# An antibody Fv against a HicA-like toxin

The target is a bacterial HicA-like toxin, or possibly one domain of it. The site combines two helical stretches, an exposed loop and the tail of the chain.

Target sequence: MPSNHPNKHIREAICYAQSQGWTVTKAGPRAHIWGTLLCPRHTREGCRVRVMSTPRNPQSHARDIRRYVDRCPHS

Starting Fv: VH: EVQLVESGGGLVQPGGSLRLSCAASGFTYKYYFAHWVRQAPGKGLEWVAYIRVYSGETYYADSVKGRFTISADTSKNTAYLQMNSLRAEDTAVYYCARIVYTPDPTTGLPIYRSYWGQGTLVTVSS VL: DIQMTQSPSSLSASVGDRVTITCRASQSISSLLAWYQQKPGKAPKLLIYSASSLESGVPSRFSGSRSGTDFTLTISSLQPEDFATYYCQQYDSNPRTFGQGTKVEIK

Folding the sequences together gives this model.
Amino acid sequence: MPSNHPNKHIREAICYAQSQGWTVTKAGPRAHIWGTLLCPRHTREGCRVRVMSTPRNPQSHARDIRRYVDRCPHS
Amino acid sequence: EVQLVESGGGLVQPGGSLRLSCAASGFTYKYYFAHWVRQAPGKGLEWVAYIRVYSGETYYADSVKGRFTISADTSKNTAYLQMNSLRAEDTAVYYCARIVYTPDPTTGLPIYRSYWGQGTLVTVSS
Amino acid sequence: DIQMTQSPSSLSASVGDRVTITCRASQSISSLLAWYQQKPGKAPKLLIYSASSLESGVPSRFSGSRSGTDFTLTISSLQPEDFATYYCQQYDSNPRTFGQGTKVEIK
Repeated sequence: MPSNHPNKHIREAICYAQSQGWTVTKAGPRAHIWGTLLCPRHTREGCRVRVMSTPRNPQSHARDIRRYVDRCPHS
Repeated sequence: EVQLVESGGGLVQPGGSLRLSCAASGFTYKYYFAHWVRQAPGKGLEWVAYIRVYSGETYYADSVKGRFTISADTSKNTAYLQMNSLRAEDTAVYYCARIVYTPDPTTGLPIYRSYWGQGTLVTVSS
Repeated sequence: DIQMTQSPSSLSASVGDRVTITCRASQSISSLLAWYQQKPGKAPKLLIYSASSLESGVPSRFSGSRSGTDFTLTISSLQPEDFATYYCQQYDSNPRTFGQGTKVEIK
């Protein structure tokens, strides 16, 4: 299921994270953070990545999301 | 229907090399994990390695690290296990497996799916 | 490395019996545990993922549960096709590790 983030590069990174077993928790409508990606552990000890609503460099942000996902062993 | 087929097993002397292949048909997922799992005769399952196919990131069991290399060719829908410096204790049936996560459309929680090949026998004997 | 200690190593049961197999992780693995069934000469087949989630097409007599680092596979009413070897596998940490297996034989 694709996310509804406005930026295409970030949507693809979120889709990639979900394909690695991560879950999306979306923030409220006024948040500067669009949402949080949680690794399959779904606990405080797990990995998580904030997804910015309007990052200054969307392609760099998307690349960072993919990097965090790839470095997490909980899959 | 998804099918995974291993090939490349056989008899090899200690110190020798083999390359196993795992070709998929009917498998169209872009993102997945490819694993190798082995089972020595009469023994349990042992995880060998995996690759995150899209990113290329790999992990290995300590018993094979430095000797085995997992790789994938997405254009051929095939994963490989290059086995070097083979030892008698590497004798096993080698299974390939693919792990796919998809989000549940209702809950968003990950649905975990696995696909397995039939196995190929590797015998390391002098 | 995370050790998965599975018990019993084998058991014999009659058709209709309730069968329970346990697996203990040497450290926390959250709920990142799978149960596999393997019949002789065949590849493993996934039954349960995330400790308690039933894979598509798996009969509802199979169920999984977690209490801390203790995990249980239950077959509520054993059928003739259920005799097989069962393995737990953690996928929380590298290296991935399997339990040693439990052979279920029908009396």

Residues are numbered sequentially along each chain. Binder residues carry VH or VL, and unprefixed residues belong to the target. All structures and binding effects here are predictions drawn from modelled interfaces, not measurements.

At the start, VH covers Y16 to G21 and reaches D70, VL meets P40 and R41, and both touch the tail ending at S75. Each variant is built on and compared with the template, meaning the best design so far.

## The face around Y16 and Q20

Relative to the template, VH F33→W + VH L109→Y is predicted to bind far worse. VH F33 rests against Q20 and S75, while VH L109 only grazes T23 and H42. The variant cannot be placed reliably on the target. Crowding by larger rings is plausible, but neither swap is isolated.

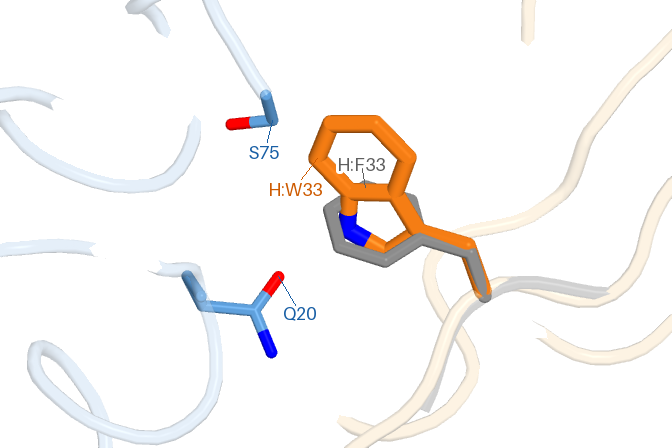
VH F33→W near Q20 and S75, laid onto the template's pose, with the old side chain gray, the new one orange and target residues blue. Each close-up shows one of several predicted models, with close polar atoms joined by dashes; only those that persist from model to model count as bonds in the text.

The predicted effect of VH Y54→F + VH S55→T is weaker binding. VH F54 keeps the tyrosine's contact with Y16, and VH T55 leans on D70, which the serine only brushes. The contacts do not explain the loss.

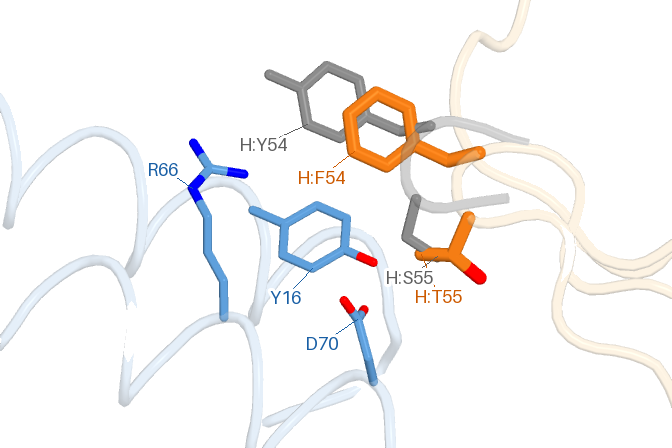
VH Y54→F + VH S55→T with Y16, R66 and D70.

VH Y101→N produces looser modelled binding. The tyrosine spans S19, Q20, G21 and S75, whereas asparagine reaches only Q20 and G21, and VH F33 also slips off Q20. This patch seems to favor a broad ring over a short amide.

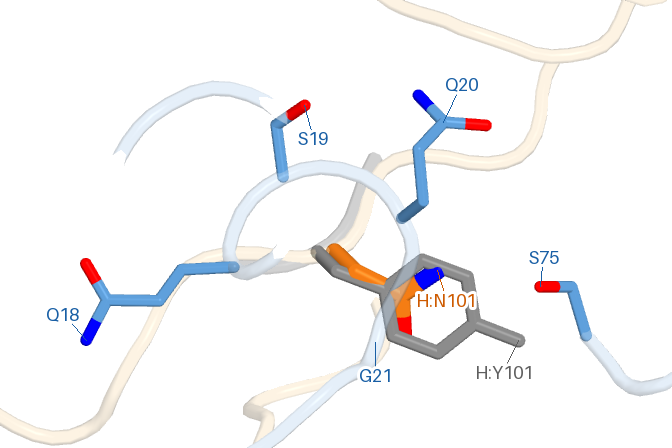
VH Y101→N with Q18, S19, Q20, G21 and S75.

Introducing VH Y54→R + VH Y101→L + VL Y91→S sharply decreases predicted affinity. Three tyrosines go at once, which in the template meet Y16, the S19 to G21 patch and S75. No dependable pose emerges, so the loss cannot be divided among them.

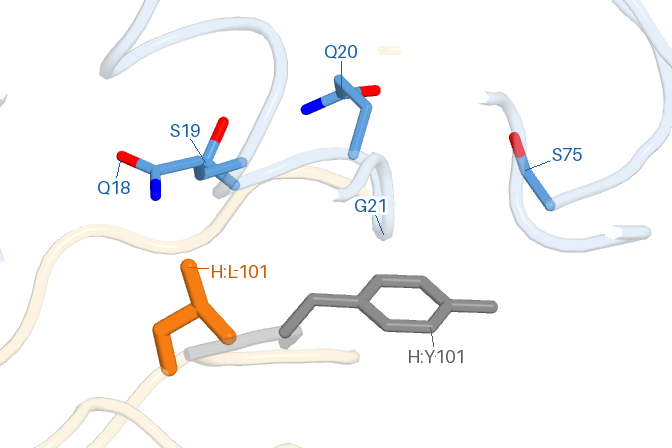
VH Y101→L laid onto the template's pose, with Q18, S19, Q20, G21 and S75.

## D70 and the edges of the site

The model suggests that VH E57→Y leaves affinity higher than before. The glutamate puts a negative charge beside the acidic D70. Tyrosine still lies against D70 but is neutral, and VH S55 gains a hydrogen bond to it. Relief of repulsion is the likely reason, and this variant becomes the template.

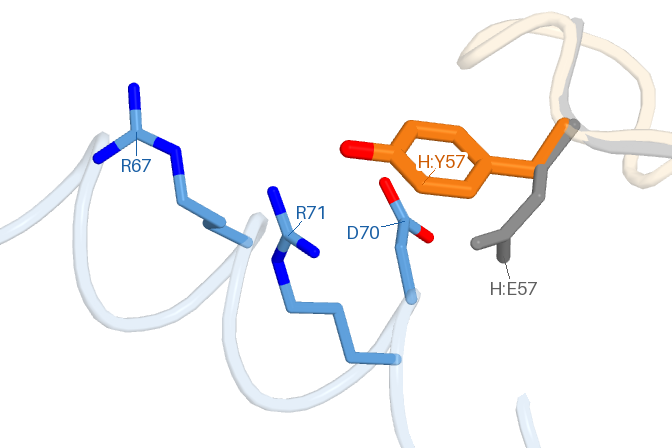
VH E57→Y with R67, D70 and R71.

VL S30→D is expected to bind about as well as the template. Aspartate keeps the contact with R41 and adds a hydrogen bond to the H42 backbone, but forms no salt bridge. The new bond may only repay the cost of shedding water, and the serine stays.

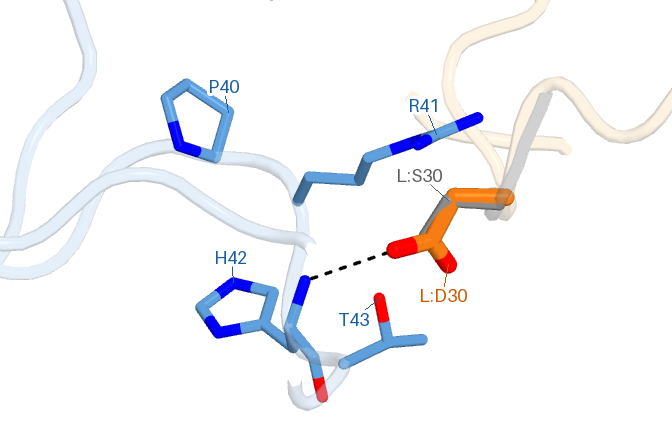
VL S30→D with P40, R41, H42 and T43.

With VH Y54→E + VH P103→W, computed binding is about level with the template. Glutamate gives up Y16, while tryptophan settles against M1, which the proline hardly reaches. VH R52 and the VL Y91 backbone gain hydrogen bonds to S75. Gains and losses may cancel, and neither swap is kept.

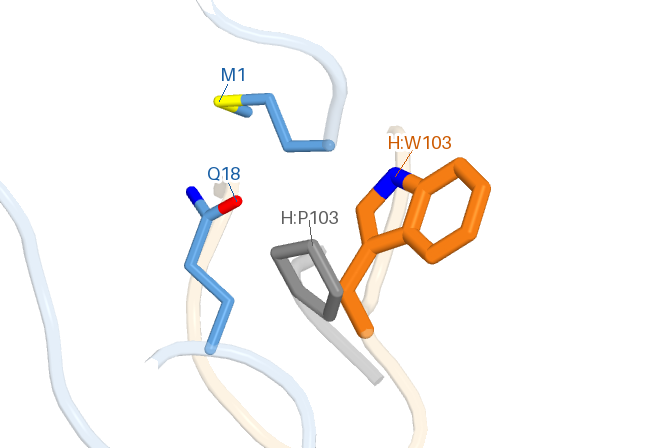
VH P103→W with M1 and Q18.

VH S55→E gives looser predicted binding. The serine's hydrogen bond to D70 is replaced by a carboxylate pressed against that acid. This appears to recreate the repulsion removed at VH position 57.

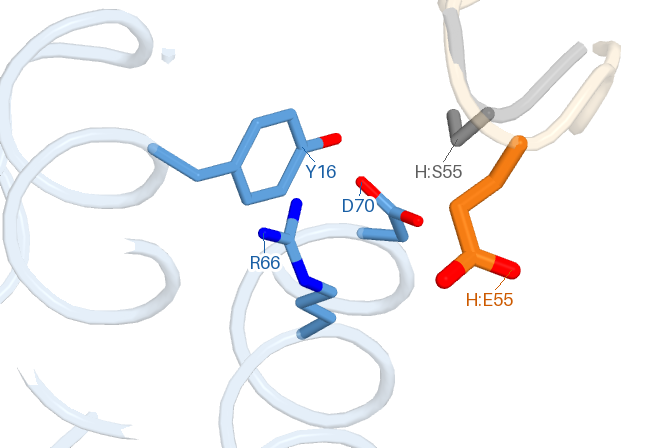
VH S55→E with Y16, R66 and D70.

## From the R41 loop across to the helices

Introducing VH Y54→K + VL Y91→Q + VL D92→A greatly reduces expected affinity. Lysine loses Y16 and glutamine loses S75. Alanine cannot make the salt bridge from VL D92 to R41, and the hydrogen bonds to H74 go too. Neighboring contacts, including VH S55 to D70, also lapse. The lost charge pair is a reasonable suspect, though it is not isolated.

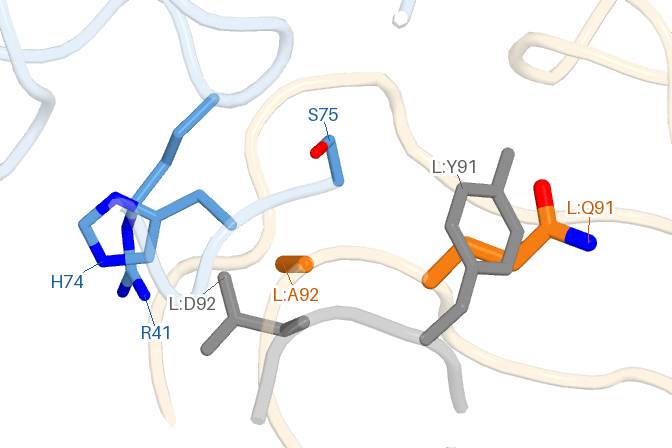
VL D92→A + VL Y91→Q with R41, H74 and S75.

The model puts affinity far lower for VH S55→W + VH Y101→N. Tryptophan trades the D70 hydrogen bond for contact with Y16 and R66, and VH Y54 comes off Y16. Asparagine bonds to the S19 backbone but misses S75. Since VH Y101→N is already unfavorable alone, both swaps may contribute.

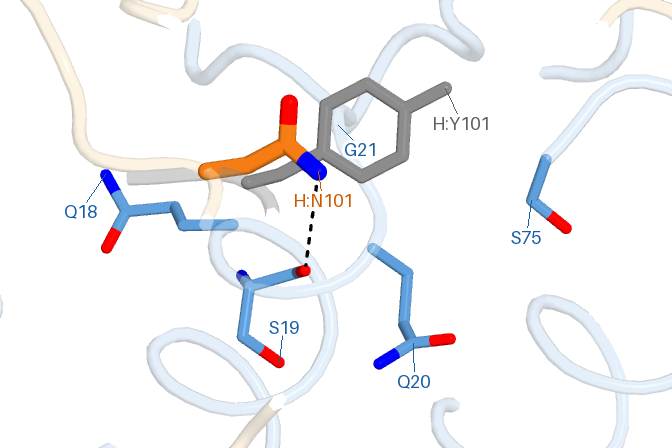
VH Y101→N with Q18, S19, Q20, G21 and S75.

Relative to the template, VH R52→S is predicted to bind far worse. The arginine hydrogen bonds to Q20 and the backbones of D70 and C72, linking both helical stretches. Serine only skims Q20, and the bond from VH S55 to D70 disappears as well. This single swap suggests that the site depends on arginine's reach and multiple donors.

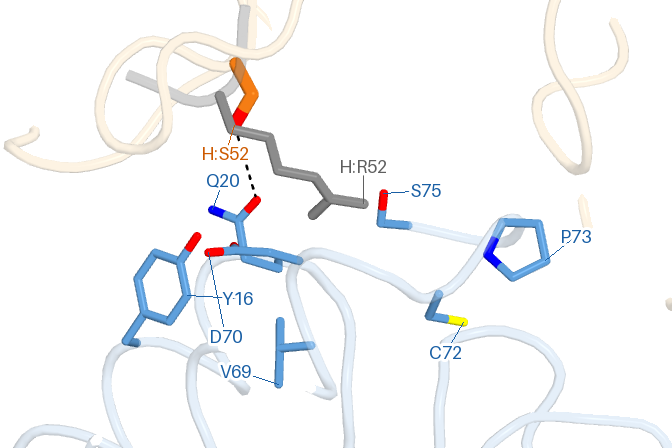
VH R52→S with Y16, Q20, V69, D70, C72, P73 and S75.

The computed effect of VH F33→Y + VH P105→W + VL D92→L is much weaker binding. VH Y33 gains a hydrogen bond to Q20, but VH R52 loses its own, and both VH R52 and VH S55 lose contacts with D70. VH W105 stays peripheral. Leucine touches R41 without the salt bridge or the H74 bonds. Polar contacts suffer on both chains, so no one swap can be blamed.

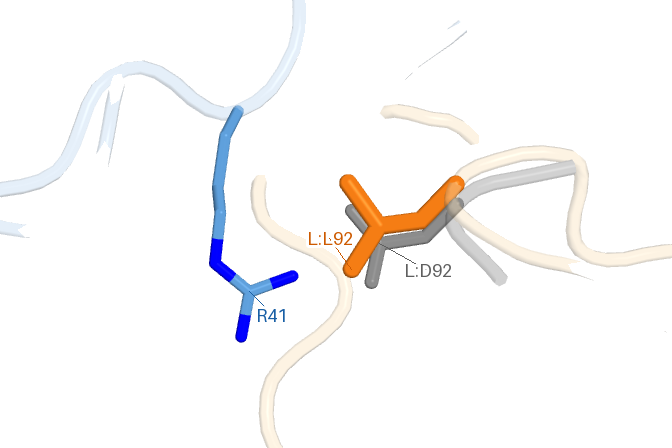
VL D92→L beside R41, with the template laid onto the variant's pose.

VH Y57→V + VL L32→F produces far looser predicted binding. Valine removes the ring lying against D70, and phenylalanine adds bulk where leucine fits among P40, R41 and H74. Either could matter, but the pose is too uncertain to tell.

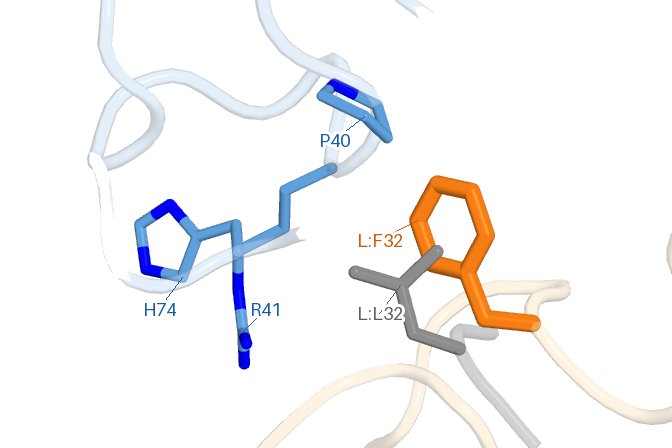
VL L32→F with P40, R41 and H74.

## Around S75

Introducing VL Y91→D greatly decreases predicted affinity. The tyrosine sits against S75, and the variant has no trustworthy pose. S75 ends the modelled chain, so an acid here may be repelled by its terminal carboxylate.

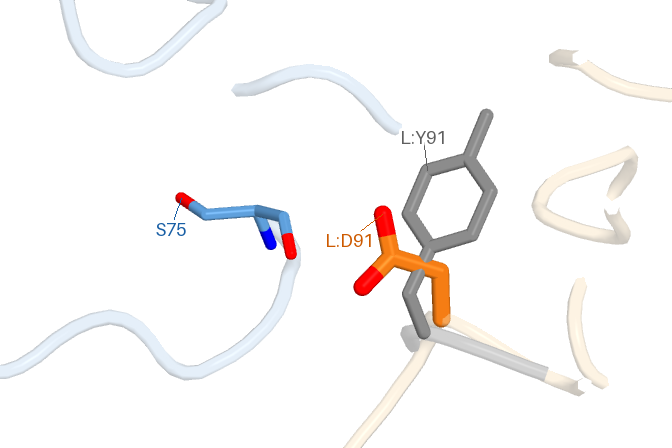
VL Y91→D laid onto the template's pose beside S75.

The model suggests that VH F33→Q + VH T58→S raises affinity. Glutamine replaces the ring's contacts with Q20 and S75 by a hydrogen bond to Q20, while VH position 58 stays off the target. VH R52 gains a bond to S75, VH Y101 bonds backbone to backbone with S19, and VH Y31 reaches C15, although VL Y91 no longer rests against S75. A slim amide may suit this polar spot better than a ring, but the swaps are not separated. Both enter the template.

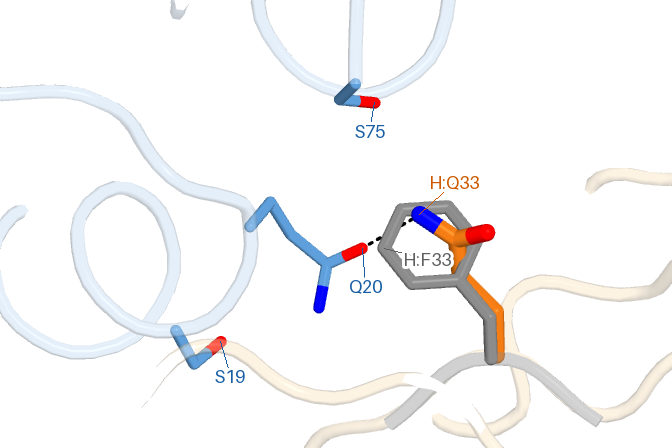
VH F33→Q with S19, Q20 and S75.

Relative to that template, VH Y112→M + VH S114→A + VL Y91→R is predicted to bind better. Neither VH position holds a steady target contact before or after. VL R91 only brushes P73, H74 and S75, without the tyrosine's backbone bond to S75, and VH Y101 loses S75 too. The contacts do not account for the gain, though a positive charge near the chain end could help. All three swaps are kept.

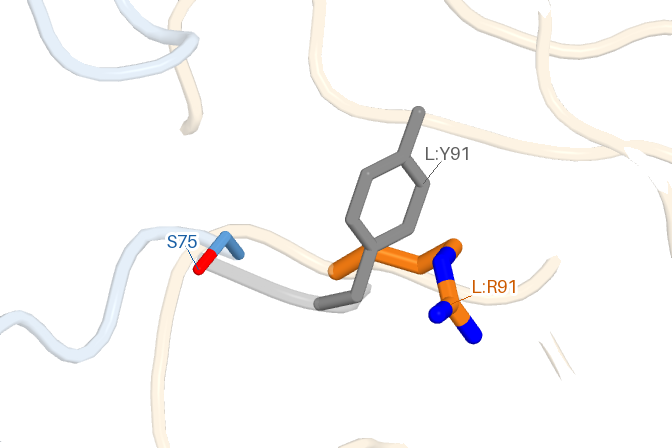
VL Y91→R beside S75.

## The assembled interface

The best design carries VH F33→Q + VH E57→Y + VH T58→S + VH Y112→M + VH S114→A + VL Y91→R. It is predicted to bind far better than the start, with a confidently modelled interface.

Final Fv: VH: EVQLVESGGGLVQPGGSLRLSCAASGFTYKYYQAHWVRQAPGKGLEWVAYIRVYSGYSYYADSVKGRFTISADTSKNTAYLQMNSLRAEDTAVYYCARIVYTPDPTTGLPIMRAYWGQGTLVTVSS VL: DIQMTQSPSSLSASVGDRVTITCRASQSISSLLAWYQQKPGKAPKLLIYSASSLESGVPSRFSGSRSGTDFTLTISSLQPEDFATYYCQQRDSNPRTFGQGTKVEIK

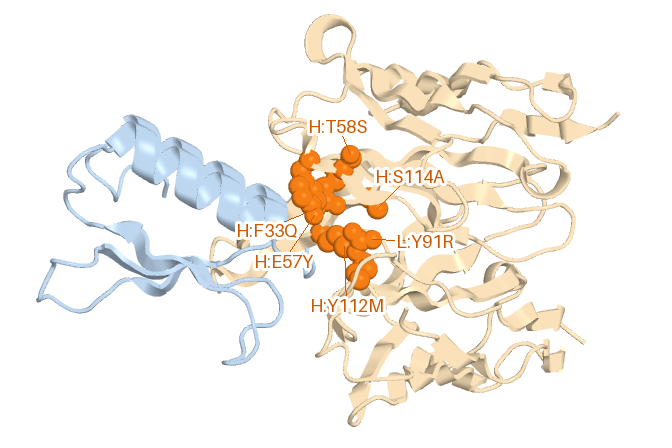
The final complex, with the target pale blue, the binder pale orange and side chains that differ from the start as orange spheres.

## What the target wants

The predictions favor a polar core around Q20, D70 and S75. Arginine at VH 52 has the clearest support, and in the final model it bonds to all three and to the C72 backbone. Beside it they favor glutamine at VH 33, a small hydrogen bond donor at VH 55 and neutral tyrosine at VH 57. VH 101 is best left as a broad ring over S19 to G21.

On VL, they favor keeping aspartate at 92 for R41 and H74, and leucine at 32 against the loop, although both are changed only alongside other swaps. VL 91 accepts tyrosine or arginine. VL R96 bonds to the tail's backbone, and VH K30 and VH Y31 engage E12 in the final model, but these three are untested.

Above all, the predictions argue against acids facing D70 or at VL 91, and against shortening VH R52 or VH Y101. Larger rings at VH 33, VH 55 and VL 32 appear only in combinations predicted to bind far worse, so they call for caution. Extra contacts at the rim, with H42 or M1, bring no clear predicted gain.